The target was a dinitrogenase iron-molybdenum cofactor biosynthesis domain-containing protein from Bacteroidota.

Target sequence: MKRAISALNCQIDEIIAPLFYKCRMFCIHDSELGRANYYENPYFKKSEGYEEDLVDWIVTHGVEEAYSMRFRPKVRALLEAANIKVVELPDQDRSVEEVIESFES

Starting minibinder sequence: MDEKEFIKILRRFMELMEEDPSDKEIVDKFDGSVVDSMLEILKERYEAIGSLSREERRRLRRQLGEIKYFLQFLEELRELRRRREKQ

Predicted structure:
């Protein structure tokens, strides 16, 4: 199962990025391989017309679940229409590593 | 600047980002000198936190990450503003 986490940078011990669409990077964790790969968000600099393209890009990576603190309503709707589970994490201190660790429990 | 005032600045920035302002709205709202001042304030706080004990840095991990997020956005905004001023 592949899960996308909004990220600030490539450091696993960094806090997650607060907004799924407005994050510089995504961490995509593959639970079958037990590893995470980081990707630059190609839509980080876009102010409009990005939501469908962003979700299509996420789908292309084989993502089944999306993790962040907040999702724009249209992005959430598009993810759900693509059968991607949207997981809104509480507004609290939490690193990418801590999110990944929660997948195993 | 004291910690409470700084935290209010970070909260206000996060609230603005949640409203998803357009690039034009952001550029119109923030004078270039305001952006430069904010970058200076954020970098100074980042360095001050870096000089603290490991325990204190762990306690301030969220603030540190939010500073990094804000810096990433302001760098992008400053570049956008430079591009528009070439007009």
């Amino acid at each position: 199962m592949k899960r996308a986490i909004s990220a600030l940078n490539c450091q696993i011990d960094e806090i997650i990025a607060p907004l799924f669409y407005k994050c510089r990077m995504f961490c995509i964790h593959d639970s079958e391989l037990g590893r995470a790969n980081y990707y630059e968000n190609p839509y980080f600099k876009k102010s409009e017309g990005y939501e469908e393209d962003l979700v299509d890009w996420i789908v292309t990576h084989g993502v089944e679940e999306a993790y962040s603190m907040r999702f724009r309503p249209k992005v959430r709707a598009l993810l759900e229409a693509a059968n991607i589970k949207v997981v809104e994490l509480p507004d609290q201190d939490r690193s990418v590593e801590e999110v990944i660790e929660s997948f195993e429990s | 600047m004291d910690e409470k005032e700084f935290i209010k600045i970070l909260r206000r920035f996060m609230e603005l980002m949640e409203e998803d302002p357009s690039d034009k709205e952001i550029v119109d709202k923030f004078d270039g000198s305001v952006v430069d001042s904010m970058l200076e304030i954020l970098k100074e706080r980042y360095e001050a936190i870096g000089s603290l004990s490991r325990e204190e840095r762990r306690r301030l991990r969220r603030q540190l990450g939010e500073i990094k997020y804000f810096l990433q956005f302001l760098e992008e905004l400053r570049e956008l503003r430079r591009r528009r001023e070439k007009q």

All structures and effects described here were predicted rather than measured, and real binding may differ.

Our calculations indicated that mutating binder aspartate 20 to glutamate was neutral toward complex formation. Asp20, in the loop after the first helix, had formed a salt bridge with target Arg72. The longer glutamate still rested against that arginine but lost the bridge, while binder Leu80 gained contact with target Ser47. The starting design remained the current lead.

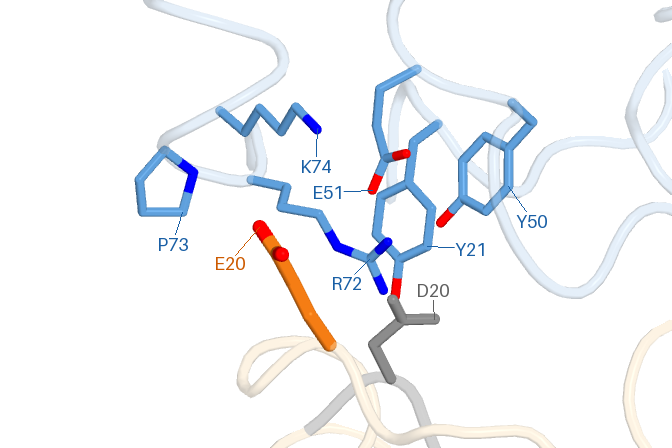
Aspartate 20 to glutamate near target Tyr21 and Arg72, with the old side chain in gray, the new one in orange and target residues in blue. In every panel, a dashed line is a polar contact in that particular model; the discussion ignores those that don't recur across predictions.

For aspartate 23 to glutamate, the model returned unaltered binding. Asp23, in the binder's second helix, lay against target Ser47. Glutamate preserved this contact and added a salt bridge to target Lys22, but the extra charge pair brought no evident benefit, and the mutation was not kept.

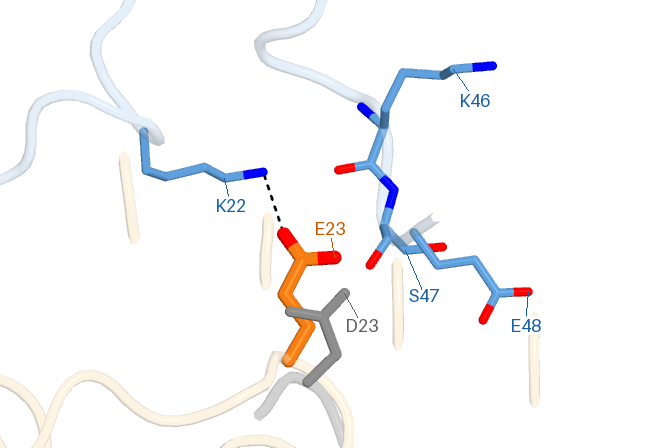
Aspartate 23 to glutamate, with target Lys22 and Ser47.

The glutamate 18 to glutamine variant had an estimated affinity close to that of the current lead. Glu18, in the first helix, had packed against target Arg70 and paired with its charge. Glutamine instead engaged Arg70 through a backbone hydrogen bond, suggesting that the charge was dispensable. Glutamate was retained.

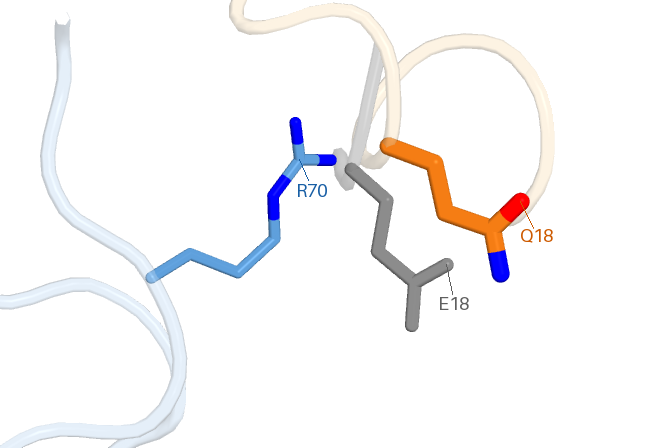
Glutamate 18 to glutamine, with target Arg70.

The variant changing lysine 68 to glutamate showed a predicted loss in affinity. Lys68, on the fourth helix, had lain against target Glu14 and formed a salt bridge with it. The mutant could not be placed reliably on the target, plausibly because an attractive pair had become two repelling acids, and it was discarded.

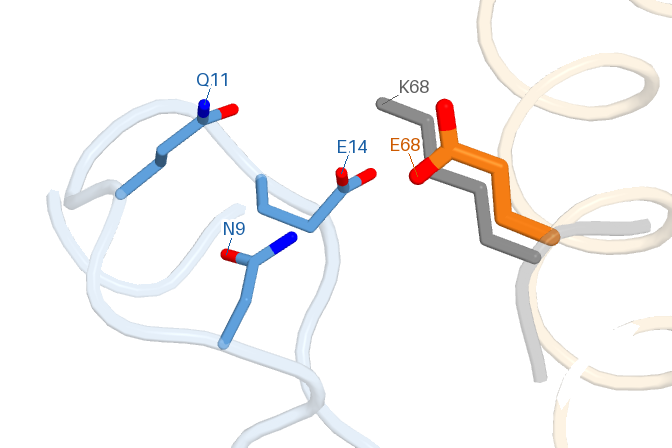
Lysine 68 to glutamate, with target Asn9, Gln11 and Glu14.

Mutating aspartate 20 to glycine was predicted to improve binding. The salt bridge to target Arg72 gave way to a hydrogen bond from the binder's backbone. Elsewhere, binder Tyr69 gained contact with target Ala17, and binder Arg62 lost its bridge to target Asp91. Glycine permits backbone angles that other residues disfavor, which may have let the loop settle more comfortably. This variant became the current lead.

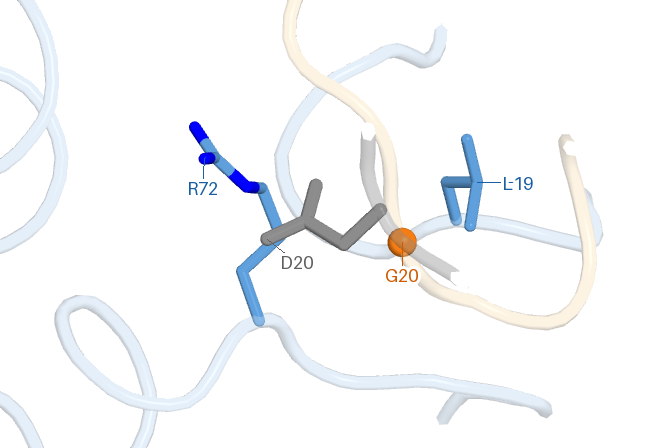
Aspartate 20 to glycine, with target Leu19 and Arg72.

The computed effect of tyrosine 69 to aspartate on binding was strongly negative. From the fourth helix, Tyr69 had packed against target Leu8, Ala17 and Pro18 and hydrogen bonded to the backbone of target Lys22. No dependable binding mode emerged with aspartate, which was probably too short for that bond and poorly suited, as a charged residue, to the nonpolar patch. Tyrosine stayed.

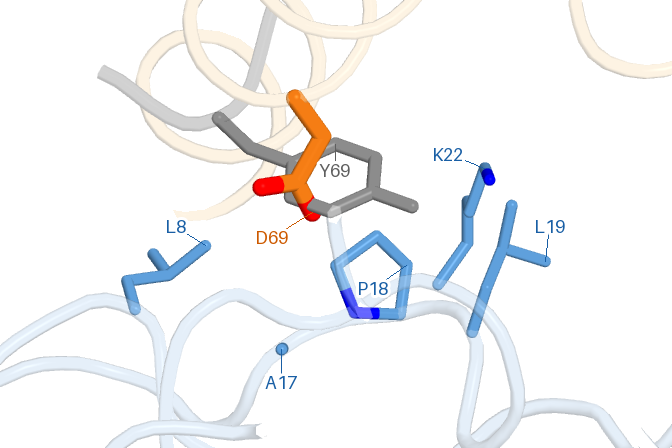
Tyrosine 69 to aspartate, with target Leu8, Ala17, Pro18 and Lys22.

Calculations indicated that arginine 61 to isoleucine strongly disfavored complex formation. Arg61, also on the fourth helix, had formed a salt bridge with target Glu98. Isoleucine has neither the reach nor the charge to replace it, which may explain why the modelled arrangement became uncertain. The variant was rejected.

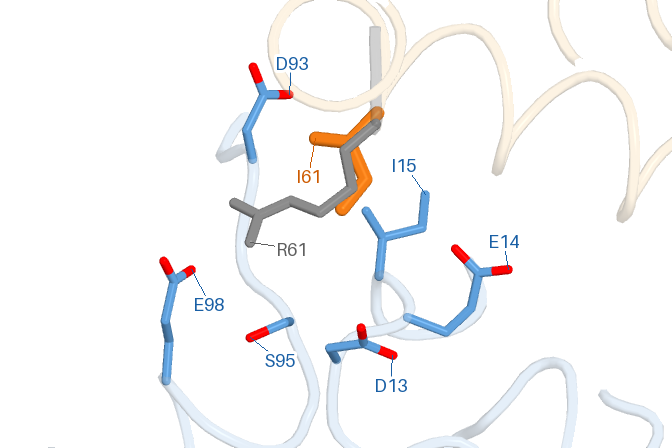
Arginine 61 to isoleucine, with target Ile15, Asp93 and Glu98.

With glutamate 18 to glutamine, now on the Gly20 background, modelled binding was unaltered. Here Glu18 had leaned against target Arg70 and engaged it through a backbone hydrogen bond, whereas glutamine only grazed target Leu19 and Arg70. These contacts therefore seemed to contribute little, and the current lead was unchanged.

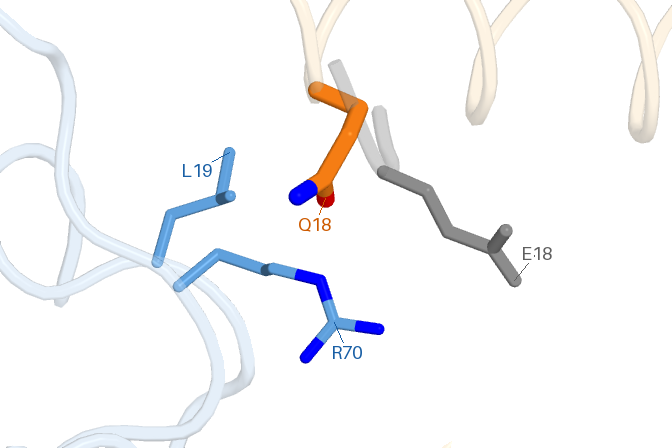
Glutamate 18 to glutamine, with target Leu19 and Arg70.

For glutamate 76 to arginine, estimated affinity was far lower than that of the current lead. Glu76, on the fourth helix, had packed against target Phe44 and Lys45, and the mutant had no well-defined position on the target. Although Glu76 made no salt bridge, the target's nearby Lys22, Arg24, Lys45 and Lys46 make this a basic region that would probably repel arginine. The mutation was dropped.

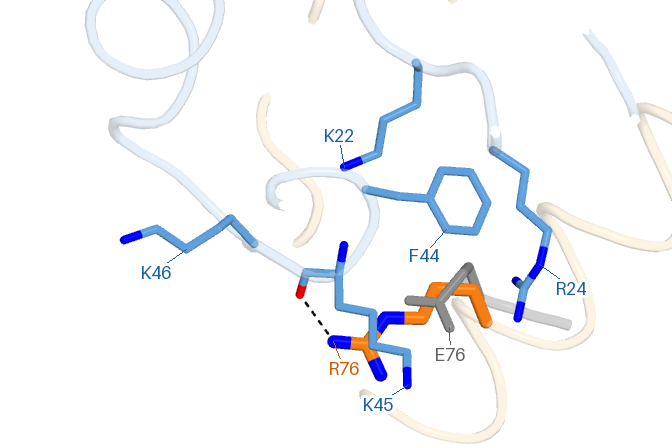
Glutamate 76 to arginine, with target Lys22, Arg24, Phe44, Lys45 and Lys46.

The aspartate 23 to glutamate variant of the current lead showed no change in predicted affinity. On this background, Asp23 already bridged to target Lys22 and touched target Ser47. Glutamate traded the bridge for a hydrogen bond to Ser47, which it still lay against, and binder Arg62 gained contact with target Gln92. Either acid appeared adequate, and aspartate was kept.

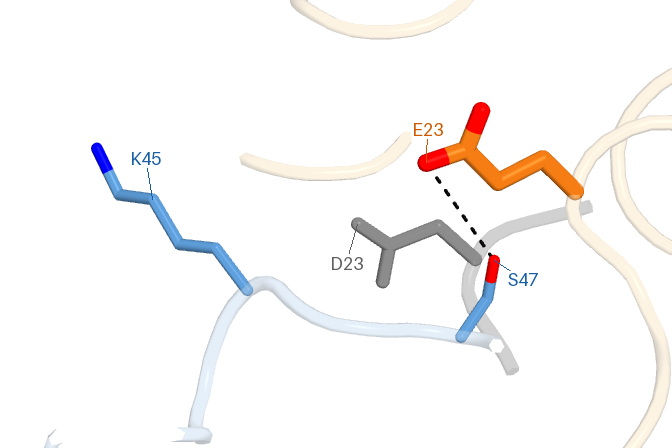
Aspartate 23 to glutamate, with target Lys45 and Ser47.

Changing arginine 61 to glutamate was expected to weaken binding. The bridge to target Glu98 disappeared, and the new side chain found no lasting partner on this acidic surface. Both substitutions at this position thus pointed to the value of a long, positive side chain, although the contacts did not explain why isoleucine had cost more. Arginine remained.

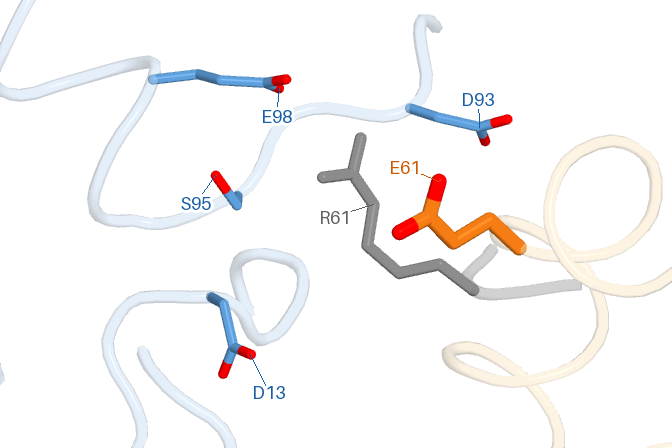
Arginine 61 to glutamate, with target Asp13, Asp93 and Glu98.

The predicted effect of glycine 20 to leucine on binding was negative. Leucine preserved the backbone hydrogen bond to target Arg72, and binder Pro21 added another, so lost contacts could not account for the result. Since aspartate, glutamate and leucine had all fared less well than glycine, the loop's conformational freedom or lack of bulk seemed to matter. Glycine was retained.

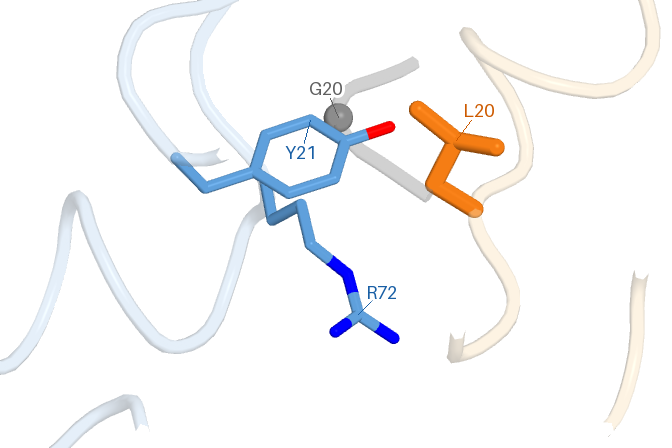
Glycine 20 to leucine, with target Tyr21 and Arg72.

Our calculations indicated that aspartate 23 to tyrosine, combined with lysine 68 to leucine, strongly disfavored complex formation. The pair removed the charges that had bridged to target Lys22 and Glu14, respectively, and put a bulky ring where aspartate had met target Ser47. No credible complex was obtained, and the variant was discarded. The penalty could not be apportioned between the mutations.

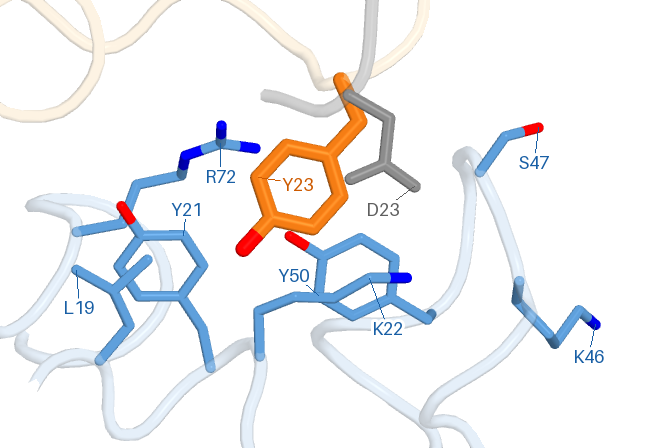
Aspartate 23 to tyrosine, with target Lys22, Ser47 and Tyr50.

For lysine 68 to phenylalanine alone, the model reported impaired binding. The ring packed against target Leu8 and Asn9 in place of the salt bridge to target Glu14. Binder Arg61 gained contact with target Ile15, while binder Tyr69 lost its contact with target Ala17. Nonpolar packing apparently could not substitute for the charge pair, and lysine stayed.

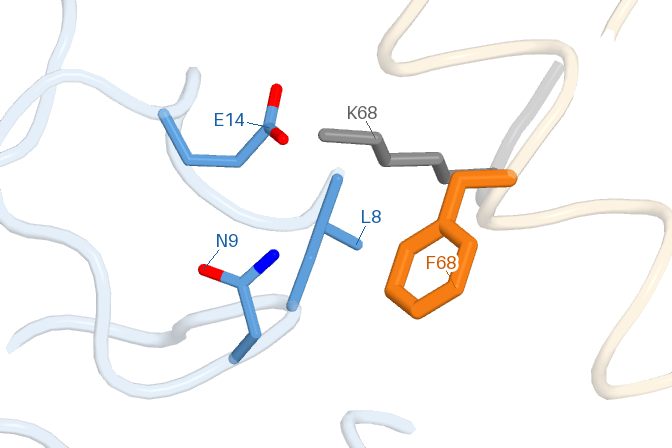
Lysine 68 to phenylalanine, with target Leu8, Asn9 and Glu14.

The phenylalanine 73 to valine variant had an estimated affinity far higher than that of the current lead. Both side chains packed against target Lys22 from the fourth helix, and the only added contact was between binder Ser22 and target Glu48. This hardly explained so large an effect, though the smaller residue may have relieved crowding while keeping a nonpolar surface against the lysine's hydrocarbon chain. The variant became the current lead.

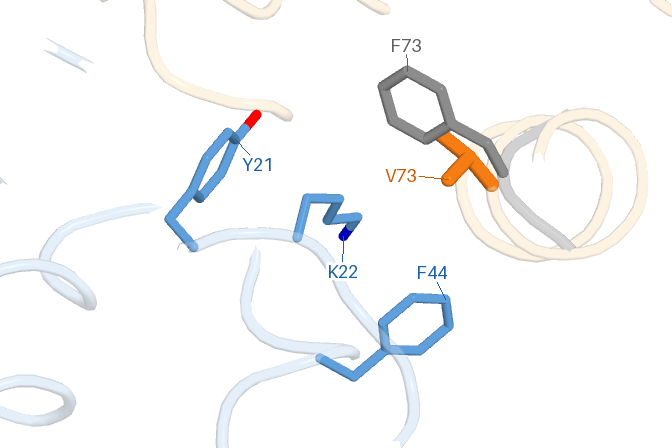
Phenylalanine 73 to valine, with target Tyr21, Lys22 and Phe44.

The variant combining proline 21 to lysine with arginine 62 to glycine showed a predicted gain in affinity. In the loop, Lys21 kept the backbone hydrogen bond that proline had made to target Arg72. On the fourth helix, Arg62 had rested on target Asp93, whereas glycine only brushed target Ile15, Gln92 and Asp93, and binder Arg61 gained packing against that isoleucine. A freer loop or more room for Arg61 could have contributed, but neither mutation was tested alone. Both were carried forward.

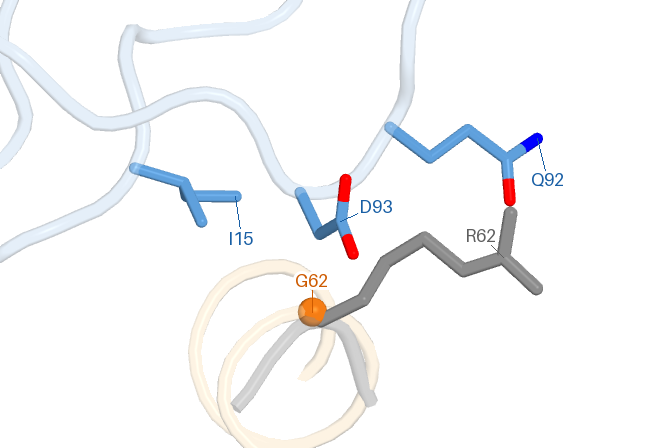
Arginine 62 to glycine, with target Ile15, Gln92 and Asp93.

Mutating lysine 24 to asparagine was predicted to have no effect on binding. Lys24, in the second helix, had scarcely reached target Ser47 and Glu48, while asparagine hydrogen bonded to both. Such bonds may merely have replaced those made with water, and the mutation was not adopted.

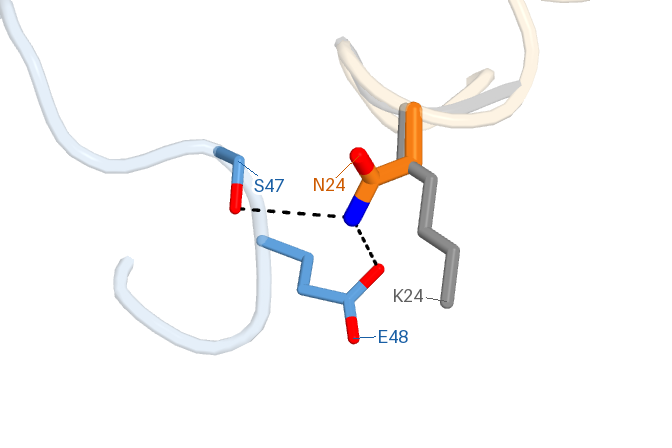
Lysine 24 to asparagine, with target Ser47 and Glu48.

The computed effect of lysine 21 to phenylalanine on binding was neutral. The backbone hydrogen bond to target Arg72 persisted, and binder Lys24 gained a main-chain hydrogen bond with target Ser47. Tolerance of such different side chains suggested that position 21 acted chiefly through its backbone. Lysine was kept.

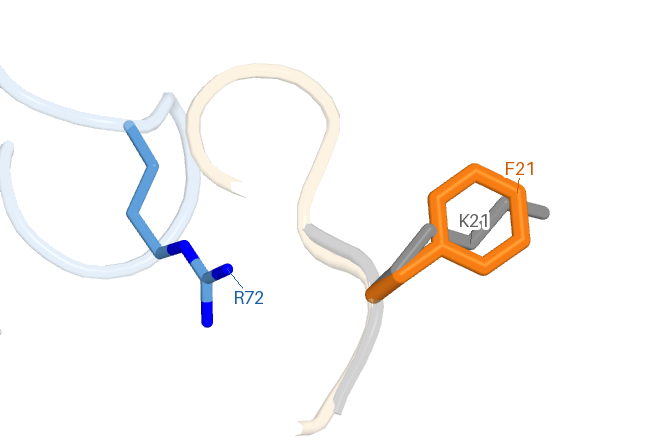
Lysine 21 to phenylalanine, with target Arg72.

Calculations indicated that serine 22 to asparagine was neutral toward complex formation. Both small polar residues lay against target Glu48 from the binder's loop, although binder Arg61 lost its contact with target Ile15 in the variant. The exchange offered no apparent advantage, and serine remained.

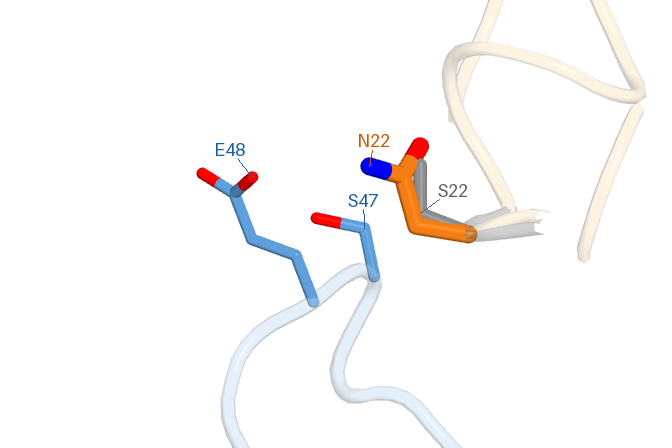
Serine 22 to asparagine, with target Ser47 and Glu48.

The best design overall carried aspartate 20 to glycine, proline 21 to lysine, arginine 62 to glycine and phenylalanine 73 to valine. It was predicted to bind far better than the starting design, with a confidently modelled interface.

Final minibinder sequence: MDEKEFIKILRRFMELMEEGKSDKEIVDKFDGSVVDSMLEILKERYEAIGSLSREERRRLRGQLGEIKYFLQVLEELRELRRRREKQ

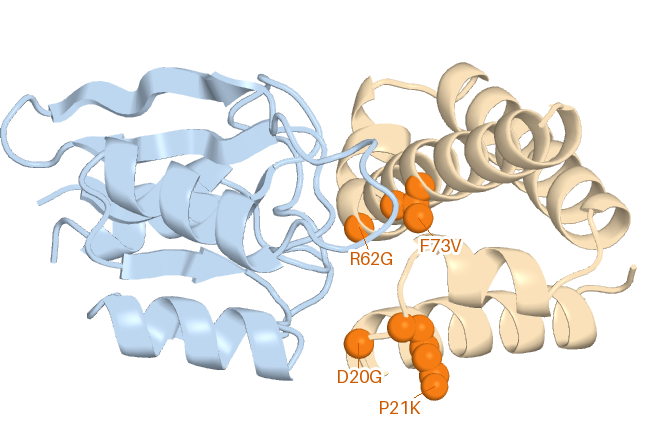
The whole final complex, with the target in pale blue, the binder in pale orange and side chains that differ from the start as orange spheres.

Taken together, the predictions favored a binder whose fourth helix matched the target's charges on either side of a nonpolar patch. They favored Tyr69 to cover target Leu8, Ala17 and Pro18 and bond to the target's backbone at Lys22. They also favored positive side chains at binder positions 61 and 68, opposite target Glu98 and Glu14, and glutamate at position 76, beside target Phe44 and Lys45. Binder Met14, Met17, Gln72 and Leu80 also lined the modelled interface, but their importance was untested.

Elsewhere, the predictions favored less bulk, with valine rather than phenylalanine at binder position 73 and glycine at position 20, in a loop that met target Arg72 through its backbone. Lys21 and Gly62 were supported only as a pair. Either acid served at binder position 23, and positions 18, 21, 22 and 24 tolerated the single substitutions tried, though added polar contacts brought no computed gain. The changes to avoid, by these predictions, were charge reversal at binder positions 61, 68 or 76, nonpolar replacements for Arg61 or Lys68, an acid in place of Tyr69, and larger residues at positions 20 and 73.